The target is a lysophospholipase L1-like esterase from Sphingomonas prati, or possibly one domain of it: MALVDAIIALARSRADHIVLLGIPNAADPGEARGTPGYDRIVALNRRLAERYPDLFLDIRAAYNRAGDPRRADDRADMARDTPPRSLRADLIHYNPAGARIWADAVTEHIRRKGWFQGGKP

The starting binder is a nanobody, numbered sequentially like the target: QVQLVESGGGLVQAGGSLRLSCAASGRTFSVLLFGWFRQAPGKEREIVGAIFWHDGGTYYADSVRGRVTISRDYAQNTVYLQMNSLKPEDTAVYYCAALPPGGLIVIGDEDSYHYWGQGTQVTVSS

Modelled complex:
């Protein structure tokens, strides 16, 4: 947290259009709901959200819930709160569909700030 | 990996207009924002504006507001900077840059942009 605090303080001294993205978990069993790895990631994201509520976007949660409920593998991943299979190339990297989900979620968050104009909401 | 190539720079008289292009290739699906930056002689590089790659929403720095328009052709992987009512102080090297999603995003900070073109010179004569 001290390193994150220092980085954000520096960014705020130079700019005012800042977004802090939550830390993603992997589709690895060790980072699925009910594991110590998952609990650590979620607790860290909670602390970031509490400390920087004006900057923070829980991109992890938004991405992990974006799977296709018609696919058994996506349902399994979503139930574990891990990256849905249809949106990733492997356990940790998103594919083009997943990249679009990330981009759309971040775009919507930034648009609510009023910094950007035009485009399709 | 994203590769960016700017074009369209040149000499233009004050009050004139110029359109810059940025051709993107590679993993463009991973880009959140394309930004236009400029660096005038003896000055730090500064943002001109940015565009969301996927939805087309735009942001403009105050110094150019009302005089520039950023647009994109999503099918052709190309971003444009239309500049109007040009002034001698707009003389600079103009850069196209791409921002993928990351942990900390600072819209106007060049350090948030991971991929850069070579730049194109714009010279506005009085």

The site is largely hydrophobic. The binder's CDR3 pairs its backbone with the target's H17, V19 and L21, along a strand edge. CDR1 and CDR2 cover the helix around W102 to R111 and the loop holding F116. All structures and binding effects described here come from prediction, not experiment.

## Positions 29 and 105

The first mutant swaps F to S at position 29 and I to F at position 105. Its predicted binding trails that of the parent sequence by far, and no reliable pose emerges. In the parent, F29 rests on the target's N95, P96 and A99, while I105 lies against L21 and pairs its backbone with V19. Either swap could be responsible.

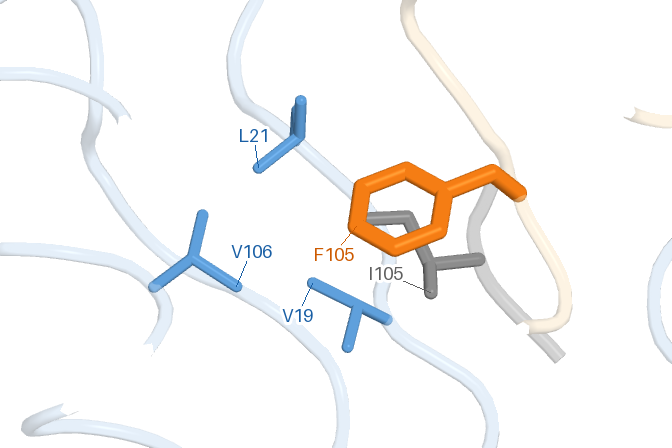
I to F at position 105 near the target's V19, L21 and V106, with the old side chain gray, the new one orange and target residues blue. The close-ups each come from a single predicted structure, whose polar contacts are dashed; the text follows the consensus of the predictions, so the two can differ.

## Position 50

With A to V at position 50, predicted affinity falls. Alanine touches the target's F116, but valine finds no stable partner. Despite new contacts elsewhere, the binder's D55 and T58 lose their backbone bonds to the target's K120 and Q117, suggesting that extra bulk displaces this loop.

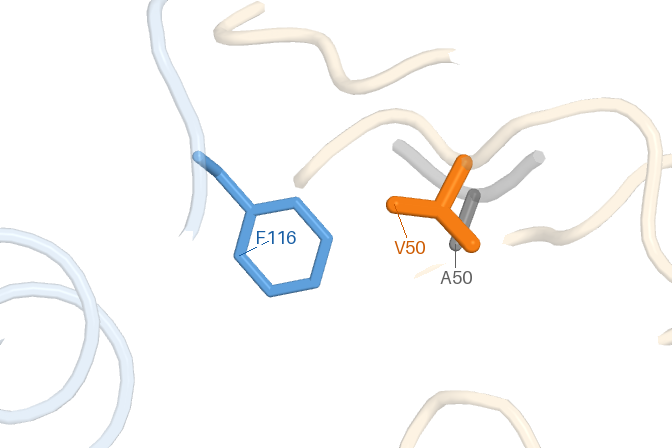
A to V at position 50, with the target's F116.

## Positions 30 and 103

With S to W at position 30 and G to F at position 103, the binder is expected to be inferior. W30 reaches the target's Y94 and A99, and F103 adds V4 and L20 while keeping its backbone bond to L21. However, CDR2 loses its backbone bonds to the target's Q117 and K120, which may outweigh the added packing.

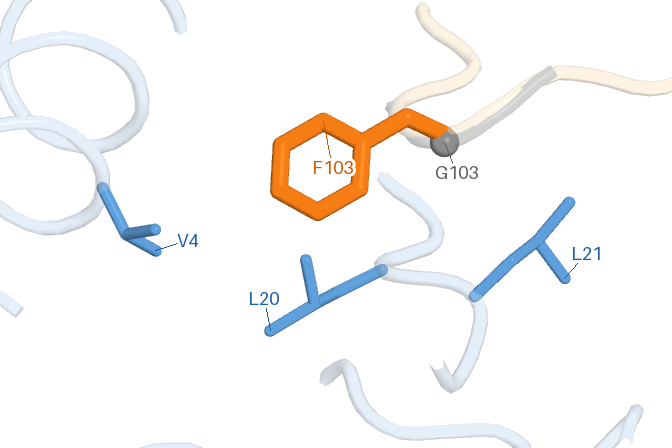
G to F at position 103, with the target's V4, L20 and L21.

## Position 105

Swapping I to V at position 105 severely compromises predicted affinity. Valine keeps the same contacts with the target's V19 and L21, although CDR2 loosens at F116 and K120. The local contacts do not explain so large a cost for one methyl group.

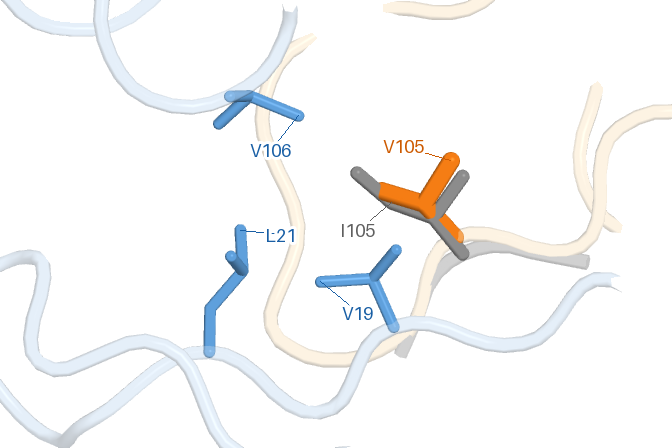
I to V at position 105, with the target's V19, L21 and V106.

## Position 105 again

Introducing I to K at position 105 lowers computed affinity. The pose shifts, and the backbone bond moves from the target's V19 to L21. The binder's L32 leaves the helix, and its D55 approaches the like-charged D104 of the target. Together with the valine result, this suggests a position sensitive to side-chain shape.

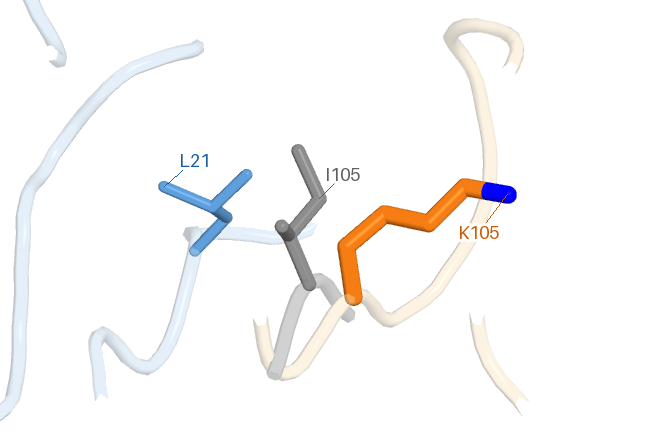
I to K at position 105, with the target's L21 and the old binder overlaid on the new pose.

## Position 101

If P to F is made at position 101, binding is likely to be much poorer. Proline sits against the target's W102, whereas the mutant has no dependable pose. A rigid aromatic ring may not fit here.

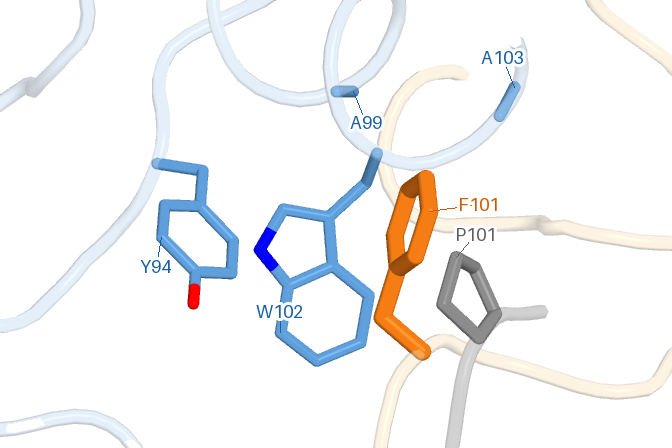
P to F at position 101, with the target's Y94, A99, W102 and A103.

## Position 109

With D to N at position 109, predicted binding surpasses that of the parent sequence. Aspartate only grazes the target's R14, while the asparagine residue forms a backbone-mediated hydrogen bond with D16. The binder's L104 also trades the target's I18 for I7 and I8. Removing a negative charge near D16 plausibly lets CDR3 settle. This mutant becomes the parent sequence.

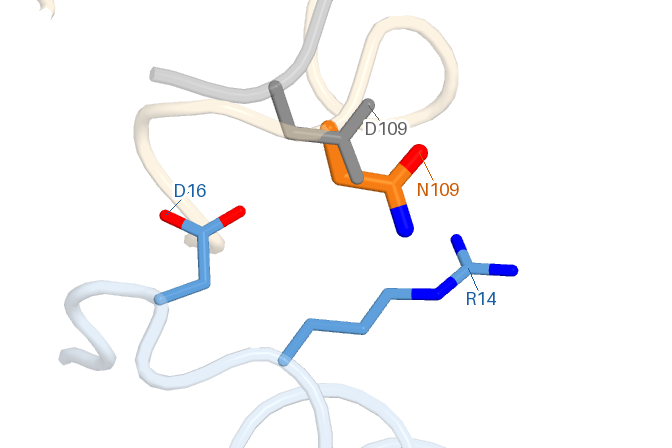
D to N at position 109, with the target's R14 and D16.

## Positions 52 and 114

With F to L at position 52 and H to Q at position 114, modelled affinity rises. Leucine keeps the target's T107, I110 and F116 and adds R111, and the binder's D55 now leans on T107 and R111. Position 114 makes no lasting contact either way. A snugger fit at 52 is plausible, but neither swap is tested alone. Both are carried forward.

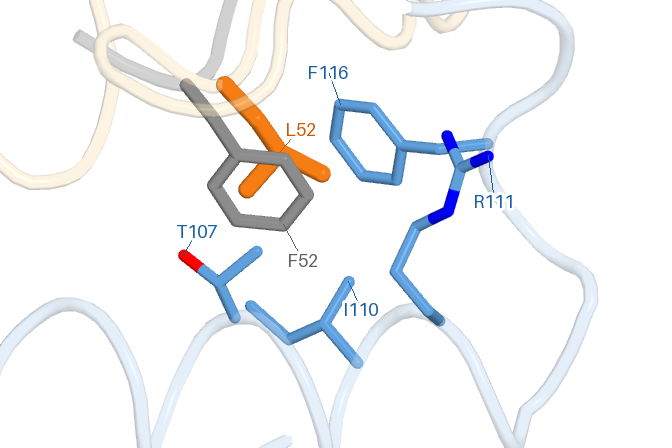
F to L at position 52, with the target's T107, I110, R111 and F116.

## Position 59

With Y to Q at position 59, the binder is predicted to be equivalent. Glutamine gives up the target's H17 but still touches F116, so the aromatic ring seems dispensable. The parent sequence stands.

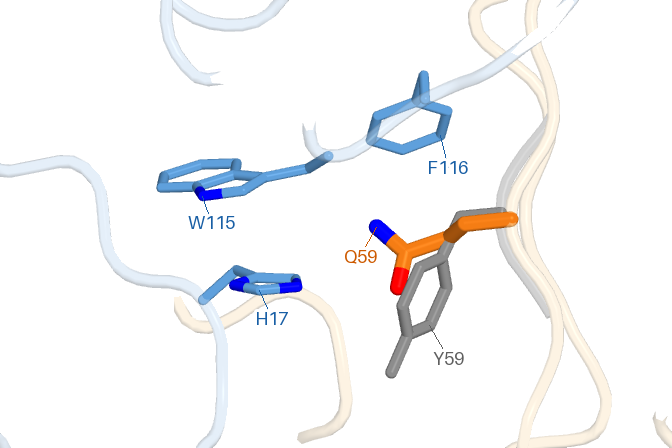
Y to Q at position 59, with the target's H17, W115 and F116.

## Positions 33 and 58

Swapping L to Y at position 33 and T to S at position 58 weakens predicted affinity. Serine preserves the backbone bond to the target's Q117, but tyrosine loses leucine's contact with F116, and the binder's L52 slips off T107. Crowding by tyrosine is one possibility, though the two swaps are not separated.

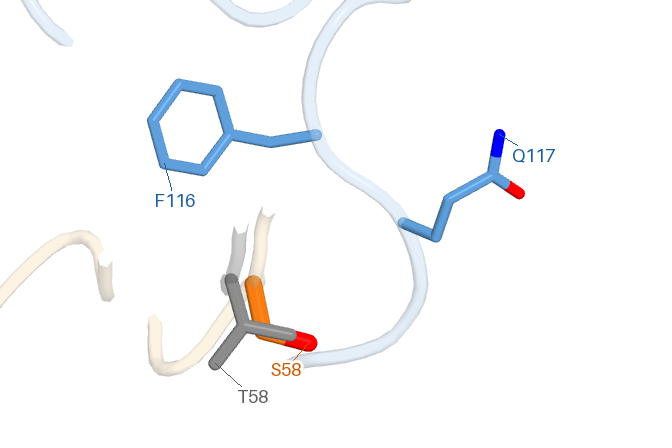
T to S at position 58, with the target's F116 and Q117.

## Position 104

Introducing L to M at position 104 keeps computed affinity about level. Methionine adds the target's V4 and I18 to leucine's I7, I8 and L20. This hydrophobic patch appears to accept either side chain, and the parent keeps leucine.

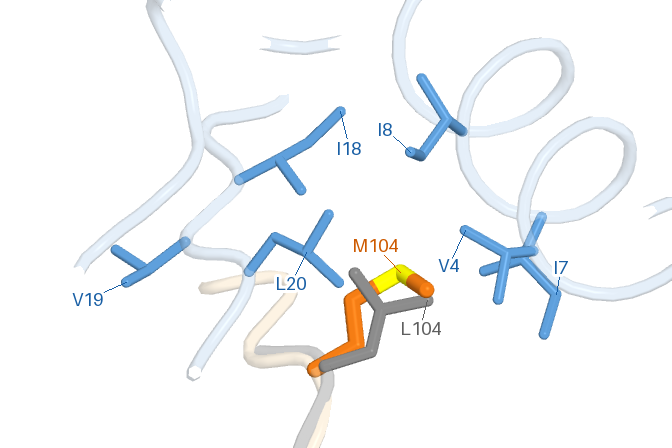
L to M at position 104, with the target's V4, I7, I8, I18, V19 and L20.

## Position 101 again

If P to L is made at position 101, binding is likely to be comparable. Leucine retains the target's W102 and adds A103. Phenylalanine's poor showing therefore probably reflects its size or shape rather than a need for proline. The swap is not retained.

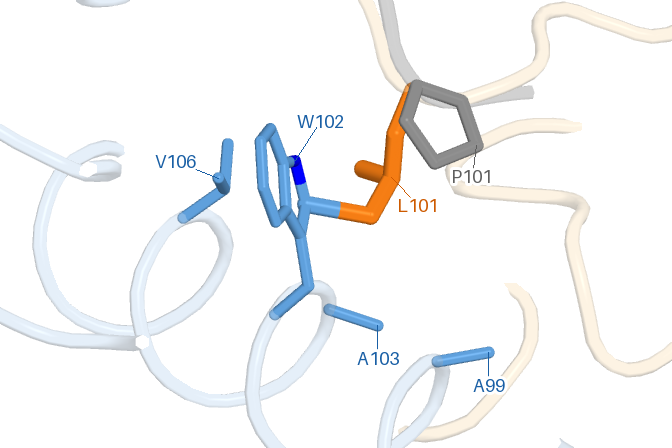
P to L at position 101, with the target's A99, W102, A103 and V106.

## Positions 29 and 54

With F to Y at position 29 and H to N at position 54, predicted binding resembles that of the parent sequence. Tyrosine still covers the target's P96 and A99. Asparagine exchanges contact with R100 for a hydrogen bond to D104, while the binder's D55 loses packing on T107 and R111. Gains and losses may cancel, and neither swap is kept.

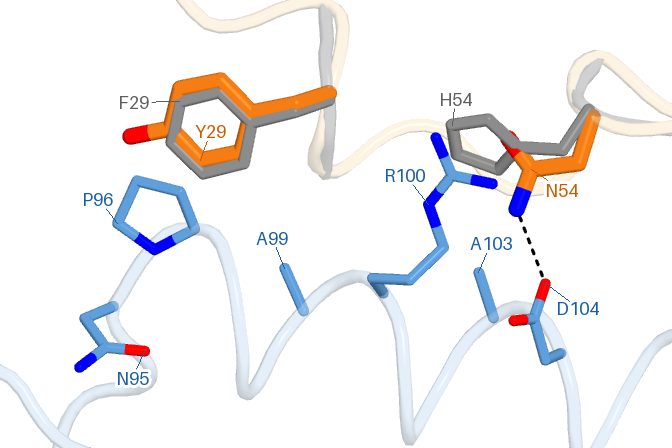
H to N at position 54 and F to Y at position 29, with the target's N95, P96, A99, R100, A103 and D104.

## Position 52

With L to M at position 52, modelled affinity stays about where it was. Methionine drops the target's R111 but holds T107, I110 and F116, as expected of a similar nonpolar side chain. Leucine remains in the parent.

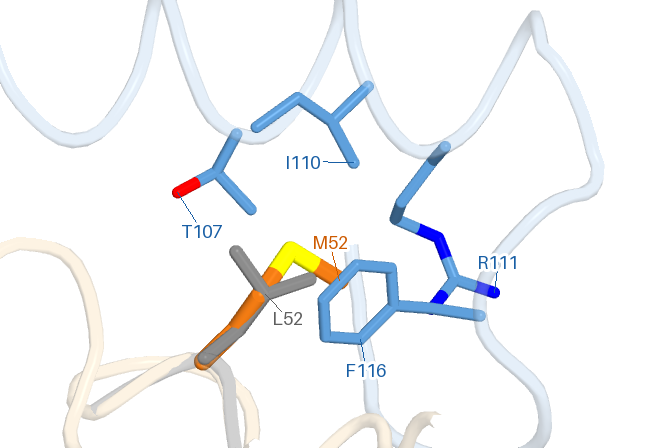
L to M at position 52, with the target's T107, I110, R111 and F116.

## Position 102

With G to F at position 102, the binder is predicted to be superior. Glycine merely brushes the target's L21 and W102, whereas phenylalanine nestles against Y94 and W102. The binder's P101 also gains a hydrogen bond with that tryptophan, though L33 leaves the target's F116. The ring probably fills vacant space beside two aromatic residues. This mutant becomes the parent sequence.

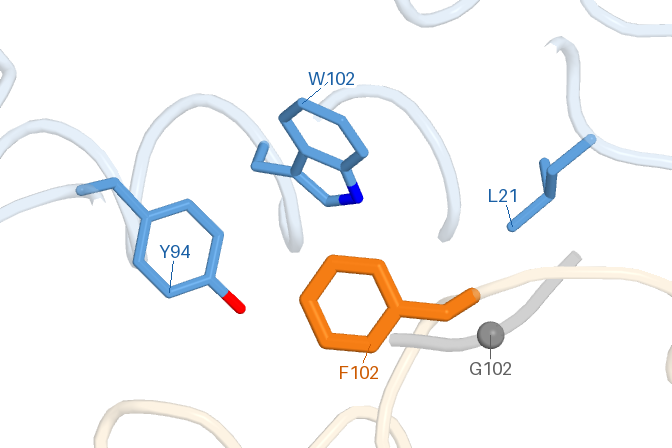
G to F at position 102, with the target's L21, Y94 and W102.

## Position 52 again

Swapping L to H at position 52 sharply reduces predicted affinity. Histidine hydrogen-bonds to the target's T107 but abandons I110, R111 and F116. Since phenylalanine, leucine and methionine all reach I110 and F116, polarity is a likelier problem than size.

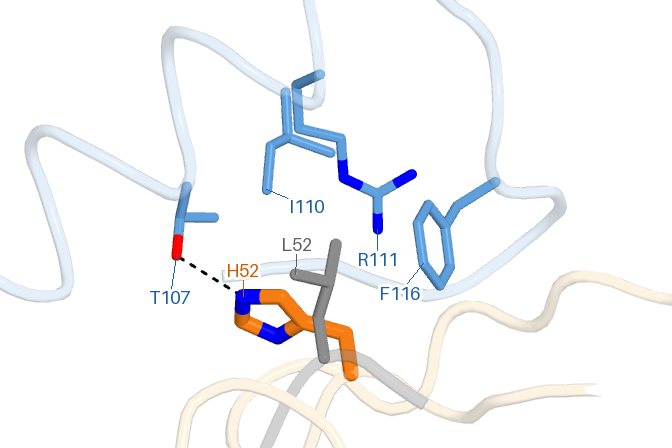
L to H at position 52, with the target's T107, I110, R111 and F116.

## The design and its site

The best design carries D to N at position 109, F to L at position 52, H to Q at position 114 and G to F at position 102. It is predicted to bind far better than the starting binder, with a confidently modelled interface: QVQLVESGGGLVQAGGSLRLSCAASGRTFSVLLFGWFRQAPGKEREIVGAILWHDGGTYYADSVRGRVTISRDYAQNTVYLQMNSLKPEDTAVYYCAALPPFGLIVIGNEDSYQYWGQGTQVTVSS

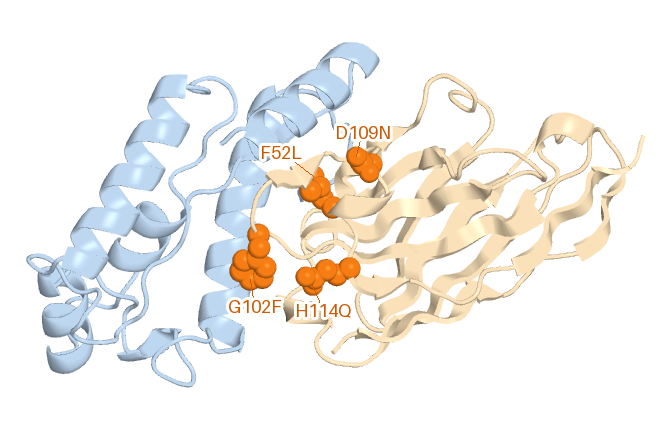
The final complex, with the target pale blue, the binder pale orange and side chains that differ from the start as orange spheres.

The predictions favor a CDR3 whose backbone pairs with the target's H17, V19 and L21 through binder positions 107, 105 and 103. They prefer isoleucine at 105, leucine or methionine at 104, and proline or leucine at 101. Phenylalanine suits 102, facing the target's Y94 and W102, and neutral asparagine outperforms aspartate at 109, near the target's D16.

In CDR2, they favor small alanine at 50 and leucine or methionine at 52, both against the target's F116. The binder's D55 supplies a salt bridge to R111, and the backbone bonds from D55 and T58 to the target's K120 and Q117 look worth preserving. In CDR1, the design keeps an aromatic ring at 29 over the target's P96 and A99.

The predictions argue against valine at 50, histidine at 52, phenylalanine at 101, and valine or lysine at 105. They also caution against added bulk that wins local contacts while loosening CDR2's hold on the target's F116 loop.